Editing a nanobody against a DUF4258 domain-containing protein

The target is a DUF4258 domain-containing protein from Candidatus Bathyarchaeota archaeon.

Target sequence: MIKYSIHARDKLKLLSEFSIDESIVEKSLIEPNEVYYDSLLSSPIAVKKLNEDAGVIIAFVKEDKDIKVLTIYYTTKLNKVVDAKIRSGRWIKVG

Starting nanobody, numbered sequentially rather than by an antibody scheme: EVQLVESGGGLVQAGGFLRLSCELRGSDDDLKISAWFRQAPGKEREFVAGMSSSTLYAEFVKGRFTISRDNAKSTVYLQMSSLKPEDTAIYFCARSYGNLLDNSLSYYDYWGRGTQVTVSS

This is the structural model for those sequences.
């Protein structure tokens, strides 16, 4: 079961104008392109590429049989975001 | 390459004012979203103010701080007035490649080292 924090629910409402909905978030958690650990958030990160430039970045935590989405970050500069997070040592690749 | 450099912190008496500056060094026009966060000893880093095409302020700001920018200098400012001892913290600037202004730490891709603000009673 996938659950959403209050912050993630609020963010999802705003992201609807970019056609980012629960279906896209679920697919990103099930079939991510890459998985990282964010040392600042102390949480795993799923990265899903939507096209050449755009993607979603989902911070989540596993709660028993459930996954709880903590935050959703949409960007049209996905490669730059990933590069920045890795260069700073904030993200460590895990999958 | 990309570096954020804060300045303008210092010691000020309660009721005083300071102007913090954050210069973006390294050209990257895609880092359009700017924010200020702060962190007091023993506390979590918290959102203060953010700017894109619009602005967002934390509730505790209550009109005392104003975020602004000078795009020609690639610099973002935090004008602080009516300062209180509880505003004492290290202030960090941050930038994001995101499309929406956000108050979450995870949203920001580059961070400065911070500048100390100390407000005495």
């Amino acid at each position: 079961m996938i659950k959403y924090s209050i912050h993630a629910r609020d963010k999802l409402k705003l992201l609807s104008e970019f056609s980012i909905d629960e279906s896209i978030v679920e697919k990103s958690l099930i079939e991510p392109n890459e998985v990282y650990y964010d040392s600042l958030l102390s949480s795993p990160i799923a990265v899903k590429k939507l096209n050449e430039d755009a993607g979603v970045i989902i911070a989540f935590v596993k709660e028993d049989k459930d996954i709880k989405v903590l935050t959703i970050y949409y960007t049209t500069k996905l490669n730059k975001v990933v590069d920045a997070k890795i260069r700073s040592g904030r993200w460590i690749k895990v999958g | 390459e990309v570096q954020l450099v804060e300045s303008g912190g210092g010691l000020v008496q309660a009721g005083g004012f300071l102007r913090l500056s954050c210069e973006l060094r390294g050209s990257d026009d895609d880092l359009k979203i700017s924010a200020w966060f702060r962190q007091a000893p023993g506390k979590e880093r918290e959102f203060v103010a953010g700017m894109s095409s619009s602005t967002l302020y934390a509730e505790f700001v209550k009109g005392r701080f104003t975020i602004s920018r000078d795009n020609a200098k690639s610099t973002v400012y935090l004008q602080m007035s009516s300062l209180k001892p509880e505003d004492t913290a290290i202030y960090f600037c941050a930038r994001s490649y995101g499309n929406l202004l956000d108050n979450s730490l995870s949203y920001y891709d580059y961070w400065g080292r911070g500048t100390q603000v100390t407000v005495s009673s």

All structures and outcomes here come from computation, not from experiment.

Candidate 1. How would you describe the impact of Leu105 to Ile on binding? Result: Negligible, as far as the prediction shows, so the starting design remains the incumbent. Leu105, in the binder's CDR3 loop, rests against target Leu40, whereas Ile only grazes target Leu40 and Arg90. Close packing here seems to contribute little.

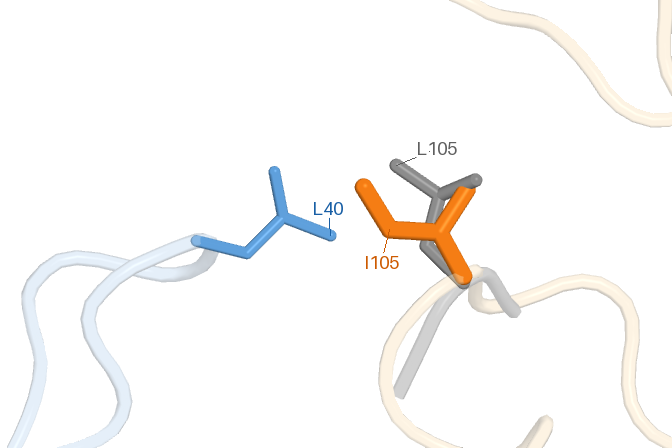
Leu105 to Ile beside target Leu40, with the old side chain gray, the new one orange and the target's residues blue. Each close-up shows one of several predicted models, with close polar atoms joined by dashes; some don't hold up in repeat predictions, and the text doesn't count them.

Candidate 2. Is the variant with Tyr97 to Asp and Asn99 to Gly predicted to be the better binder? Result: No, predicted far worse. In the incumbent's CDR3, Tyr97 lies against target Lys77, Lys80 and Val81, while Asn99 touches target Phe18 and Tyr74 and hydrogen-bonds to the Thr76 backbone. The variant cannot be placed reliably. Lost packing is a plausible cause, but the two edits cannot be judged separately.

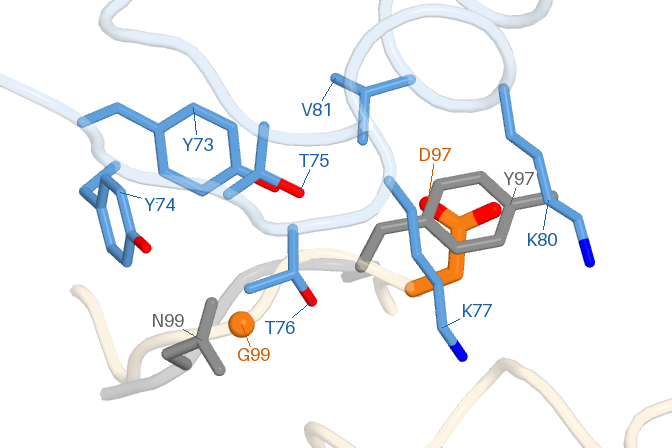
Tyr97 to Asp and Asn99 to Gly, with target Tyr74, Thr76, Lys77, Lys80 and Val81.

Candidate 3. Does Tyr107 to Lys strengthen binding to the target? Result: No, predicted binding gets weaker. The CDR3 tyrosine leans on target Tyr73, and the lysine variant has no dependable pose. The edit may bring an unwelcome positive charge near target Lys11.

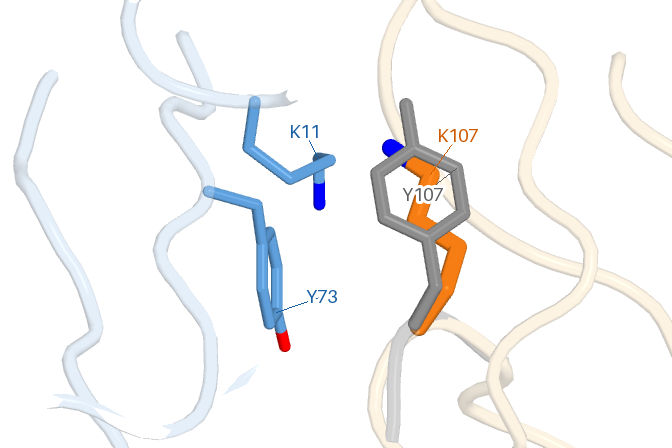
Tyr107 to Lys, with target Lys11 and Tyr73.

Candidate 4. If Asp109 were changed to Leu, would binding suffer? Result: Yes, it is predicted to suffer badly. Asp109 in CDR3 hydrogen-bonds to target Tyr73, nestles against that residue and Val81, and forms a salt bridge with target Lys85. Leucine can supply neither polar interaction, which may explain why no convincing complex emerges.

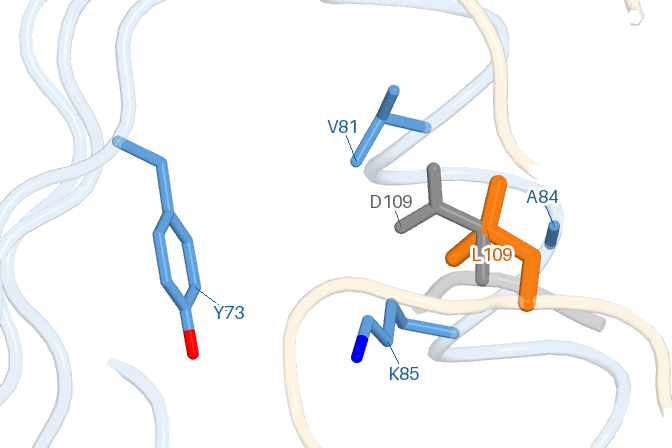
Asp109 to Leu, with target Tyr73, Val81, Ala84 and Lys85.

Candidate 5. Does the Asp109 to Ser variant bind more tightly than the incumbent? Result: No; modelled binding is weaker. The short, neutral serine only brushes target Val81, Ala84 and Lys85. Binder Ser106 gains a backbone hydrogen bond to target Tyr73, but binder Ser96, Gly98 and Asn99 each lose a hydrogen bond. Removing the acid appears to unsettle the surrounding loop.

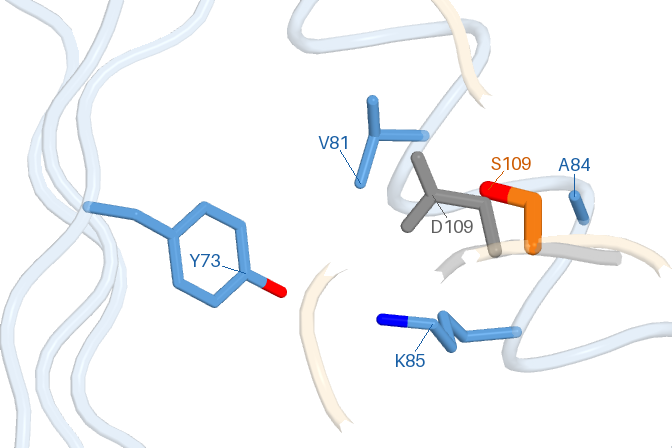
Asp109 to Ser, with target Tyr73, Val81, Ala84 and Lys85.

Candidate 6. How would you describe the impact of Tyr108 to Asn? Result: Negative, according to the prediction. Tyr108 in CDR3 hydrogen-bonds to target Lys85 through its backbone, and the variant's placement is uncertain. Asparagine has the same backbone, so this contact does not explain the loss.

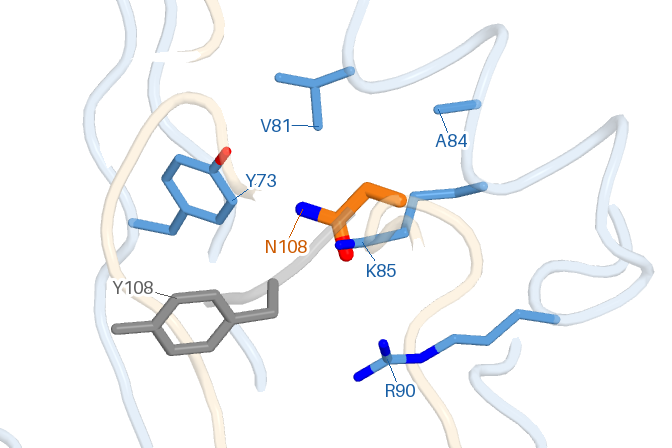
Tyr108 to Asn, laid onto the earlier design's pose, with target Tyr73, Lys85 and Arg90.

Candidate 7. Is the variant with Leu100 to Val and Tyr110 to Trp predicted to be the better binder? Result: Yes, predicted better, and it becomes the incumbent. Both edits lie in CDR3. Valine keeps leucine's contacts with target Leu14 and Phe18 but gives up Leu15, while tryptophan covers target Ala84 as tyrosine does. Binder Gly98 and Asn99 lose hydrogen bonds. These contacts offer no clear reason for the gain, and neither edit can be credited alone.

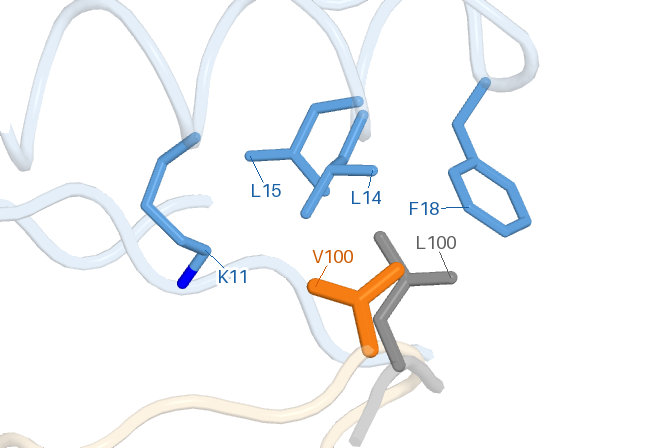
Leu100 to Val, with target Lys11, Leu14, Leu15 and Phe18.

Candidate 8. Does Asn99 to Met strengthen binding? Result: Yes, it strengthens predicted binding, and Met99 joins the incumbent. Both side chains sit against target Phe18 and Tyr74, but flexible, nonpolar methionine probably suits those rings better than an amide does. Target Tyr73 also gains a hydrogen bond with the backbone of binder Tyr97 and contact with binder Asp109.

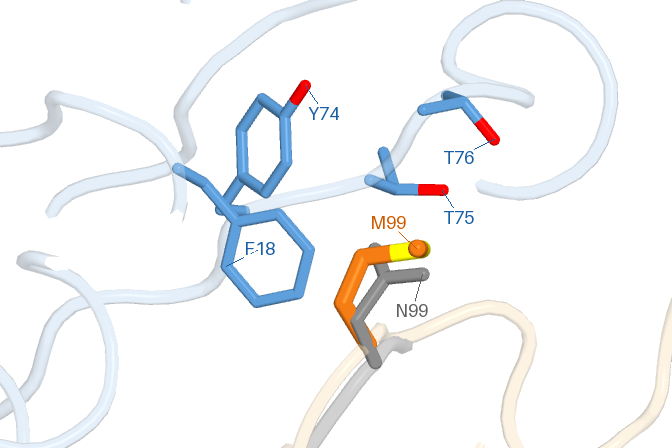
Asn99 to Met, with target Phe18, Tyr74, Thr75 and Thr76.

Candidate 9. If Leu105 were changed to Ala, would binding suffer? Result: No, it is expected to hold steady, and the incumbent stays. Alanine gives up leucine's packing on target Leu40 and only skims that residue and Arg90. As with isoleucine, the result suggests that this side chain bears little load.

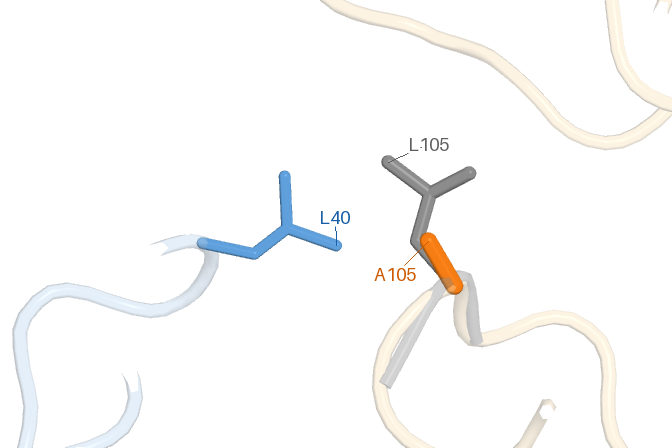
Leu105 to Ala, with target Leu40.

Candidate 10. Does the Gly98 to Leu variant bind more tightly than the incumbent? Result: No; computed binding is far weaker. In the current model, this CDR3 glycine makes a backbone hydrogen bond to target Tyr73. Leucine instead presses against target Tyr73, Thr75 and Val81. Despite some new contacts nearby, binder Ser96 and Tyr97 lose their hydrogen bonds to target Tyr73, and Asp30 in CDR1 loses its salt bridge with target Lys80. The added bulk probably keeps the loop from seating closely.

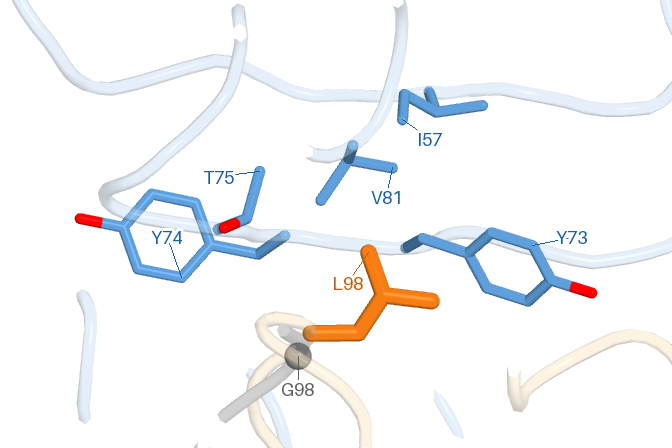
Gly98 to Leu, with target Ile57, Tyr73, Tyr74, Thr75 and Val81.

Candidate 11. How would you describe the impact of Met99 to Asp? Result: Strongly negative, by prediction. Aspartate leaves target Phe18 and Tyr74, hydrogen-bonding instead to target Thr75 and Thr76 and touching Lys77. The binder shifts, and its Asp28 and Asp30 lose salt bridges with target Lys80 and Lys77, respectively. The new polar contacts apparently cannot repay the lost packing and charge pairs.

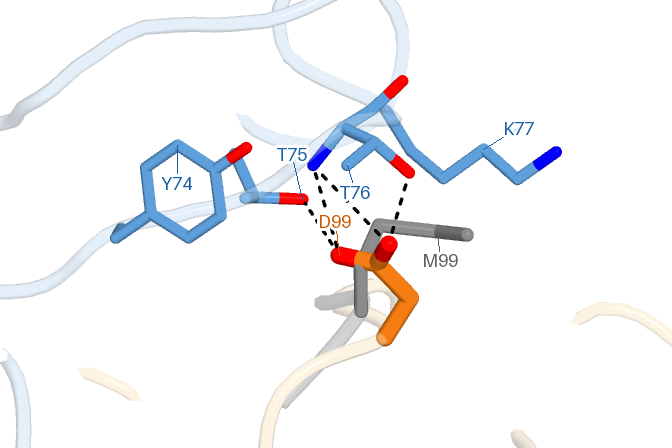
Met99 to Asp, with the old binder laid onto the new pose, beside target Tyr74, Thr75, Thr76 and Lys77.

Candidate 12. Is the variant with Ser96 to Met and Asp109 to His predicted to be the better binder? Result: No, predicted much worse. Both original CDR3 residues hydrogen-bond to target Tyr73, and Asp109 also pairs with target Lys85. The variant yields no trustworthy pose. Losing the hydroxyl, losing the charge or adding bulk could each contribute, and the edits' shares are unknown.

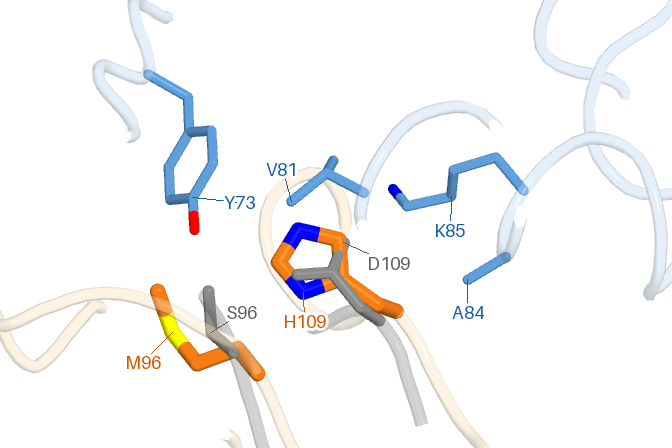
Ser96 to Met and Asp109 to His, with target Tyr73, Val81, Ala84 and Lys85.

Candidate 13. Does Asp109 to Glu strengthen binding? Result: No, predicted binding stays about the same, so Asp109 is kept. Glutamate preserves the hydrogen bond to target Tyr73 and the salt bridge with Lys85. It also reaches target Ala84, which binder Trp110 stops covering. Retaining the carboxylate seems to matter more than its exact reach.

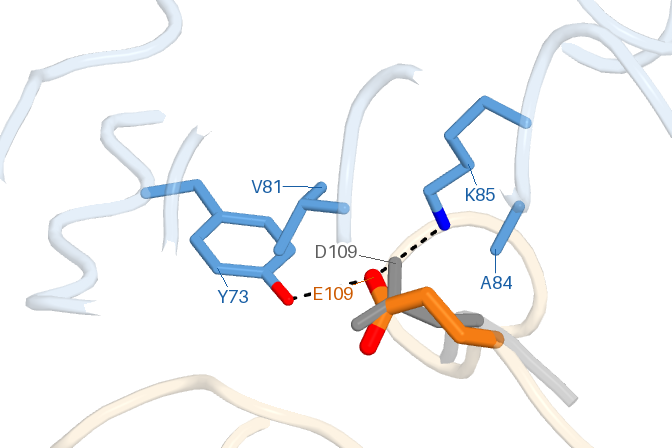
Asp109 to Glu, with target Tyr73, Val81, Ala84 and Lys85.

Candidate 14. If Ser104 were changed to Ile, would binding suffer? Result: No, modelled binding holds steady, and the edit is not carried forward. This CDR3 serine scarcely reaches target His7, whereas isoleucine settles against target His7 and Thr71. Binder Met99 also gains a backbone hydrogen bond with target Tyr74. The contacts do not explain why these additions bring no benefit.

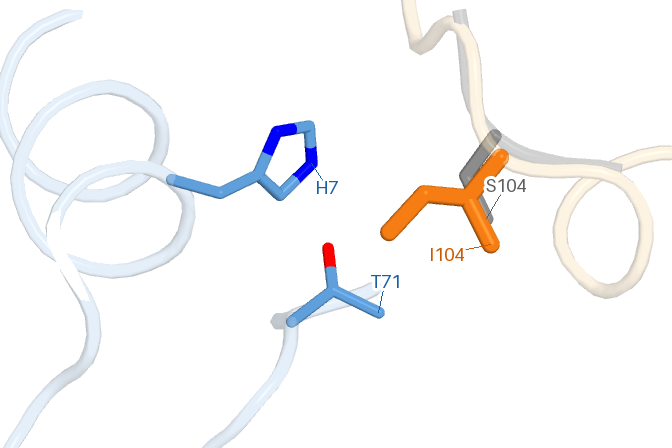
Ser104 to Ile, with target His7 and Thr71.

Candidate 15. Does the Asp109 to Tyr variant bind more tightly than the incumbent? Result: No; predicted binding is much weaker, and the model finds no reliable arrangement. Tyrosine cannot replace the salt bridge with target Lys85, and its ring may crowd target Tyr73 and Val81. That would fit the pattern of bulky, nonacidic replacements faring worse here than serine.

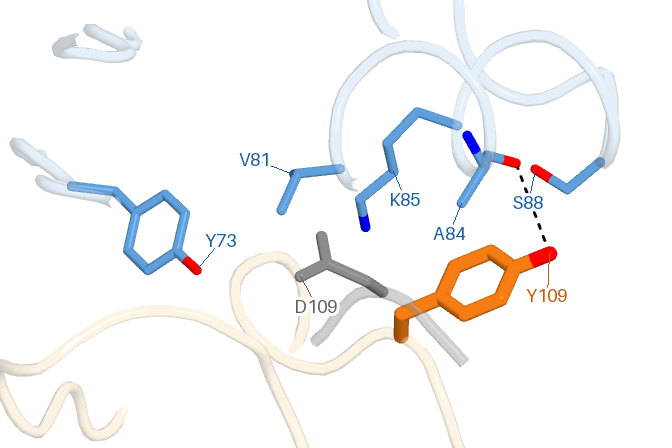
Asp109 to Tyr, with target Tyr73, Val81, Ala84, Lys85 and Ser88.

Candidate 16. How would you describe the joint impact of Val100 to Phe and Tyr107 to Pro? Result: Negative, by prediction. Val100 now touches target Lys11, Leu14 and Leu15, and phenylalanine trades Lys11 for Phe18. Proline still meets target Tyr73, but binder Ser96 and Tyr97 lose their hydrogen bonds to it, while binder Ser106 and Tyr108 gain backbone bonds to target Arg90. Rigid proline or bulky phenylalanine may reshape the loop; neither is tested alone.

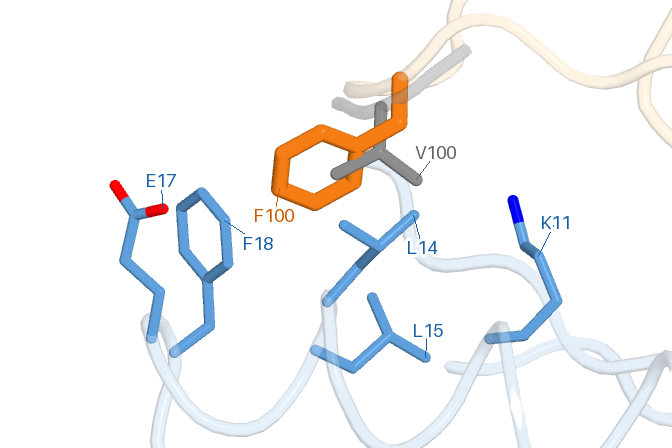
Val100 to Phe, with target Lys11, Leu14, Leu15 and Phe18.

Candidate 17. Is the Tyr107 to Asp variant predicted to be the better binder? Result: Yes, predicted far better, and it becomes the incumbent. Aspartate keeps the contact with target Tyr73, adds a backbone hydrogen bond to it, and forms a salt bridge with target Lys11. Binder Met99 gains a backbone bond with target Tyr74, binder Trp111 reaches target Leu40, and binder Tyr108 switches from target Lys85 to Arg90, though binder Val100 and Ser106 lose some packing. Since lysine here is predicted to weaken binding, complementary charge is a likely explanation.

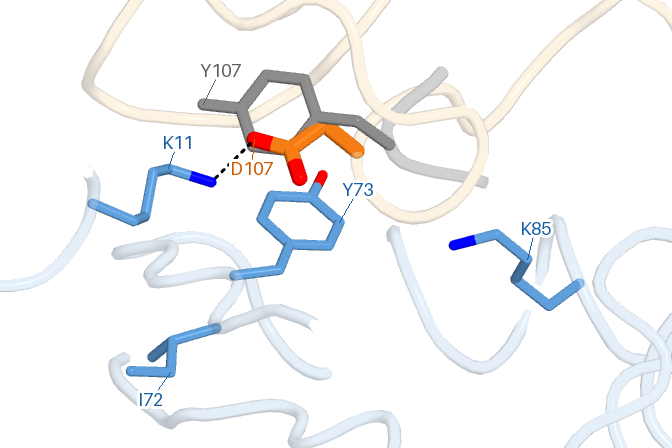
Tyr107 to Asp, with target Lys11, Ile72, Tyr73 and Lys85.

The best design overall is candidate 17, which carries Asn99 to Met, Leu100 to Val, Tyr107 to Asp and Tyr110 to Trp. It is predicted to bind far better than the starting nanobody, with a confidently modelled interface.

Final sequence: EVQLVESGGGLVQAGGFLRLSCELRGSDDDLKISAWFRQAPGKEREFVAGMSSSTLYAEFVKGRFTISRDNAKSTVYLQMSSLKPEDTAIYFCARSYGMVLDNSLSDYDWWGRGTQVTVSS

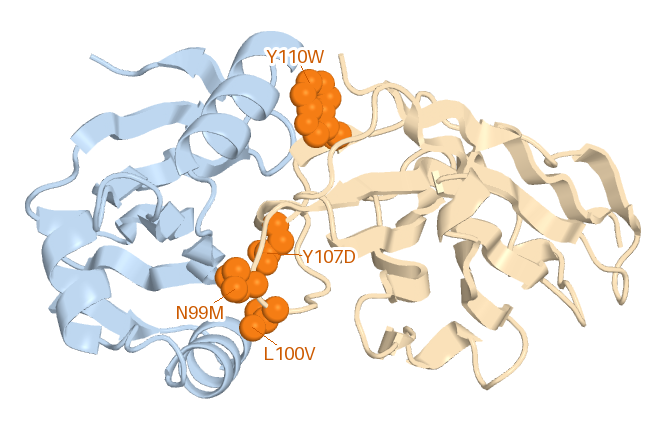
The final complex, with the target pale blue, the binder pale orange and the side chains that differ from the start as orange spheres.

The predictions favor a binder that meets this target's lysines with acids. In CDR3, that means Asp107 facing target Lys11, and Asp or Glu at 109 facing target Lys85 and Tyr73. Binder Asp102 also pairs with target Lys11, and Asp28 and Asp30 in CDR1 engage target Lys77 and Lys80 between them, although no edit tests these acids.

Alongside the charges, the predictions favor nonpolar Met99 against target Phe18 and Tyr74, and compact Gly98 beside target Tyr73. Aromatic Tyr97 looks worth keeping, though it is never edited alone, and Val100 and Trp110 are supported only as a pair. Binder positions 104 and 105 tolerate the edits tried without benefiting. The predictions argue against bulk at 98, aspartate at 99, lysine at 107, asparagine at 108 and loss of the acid at 109.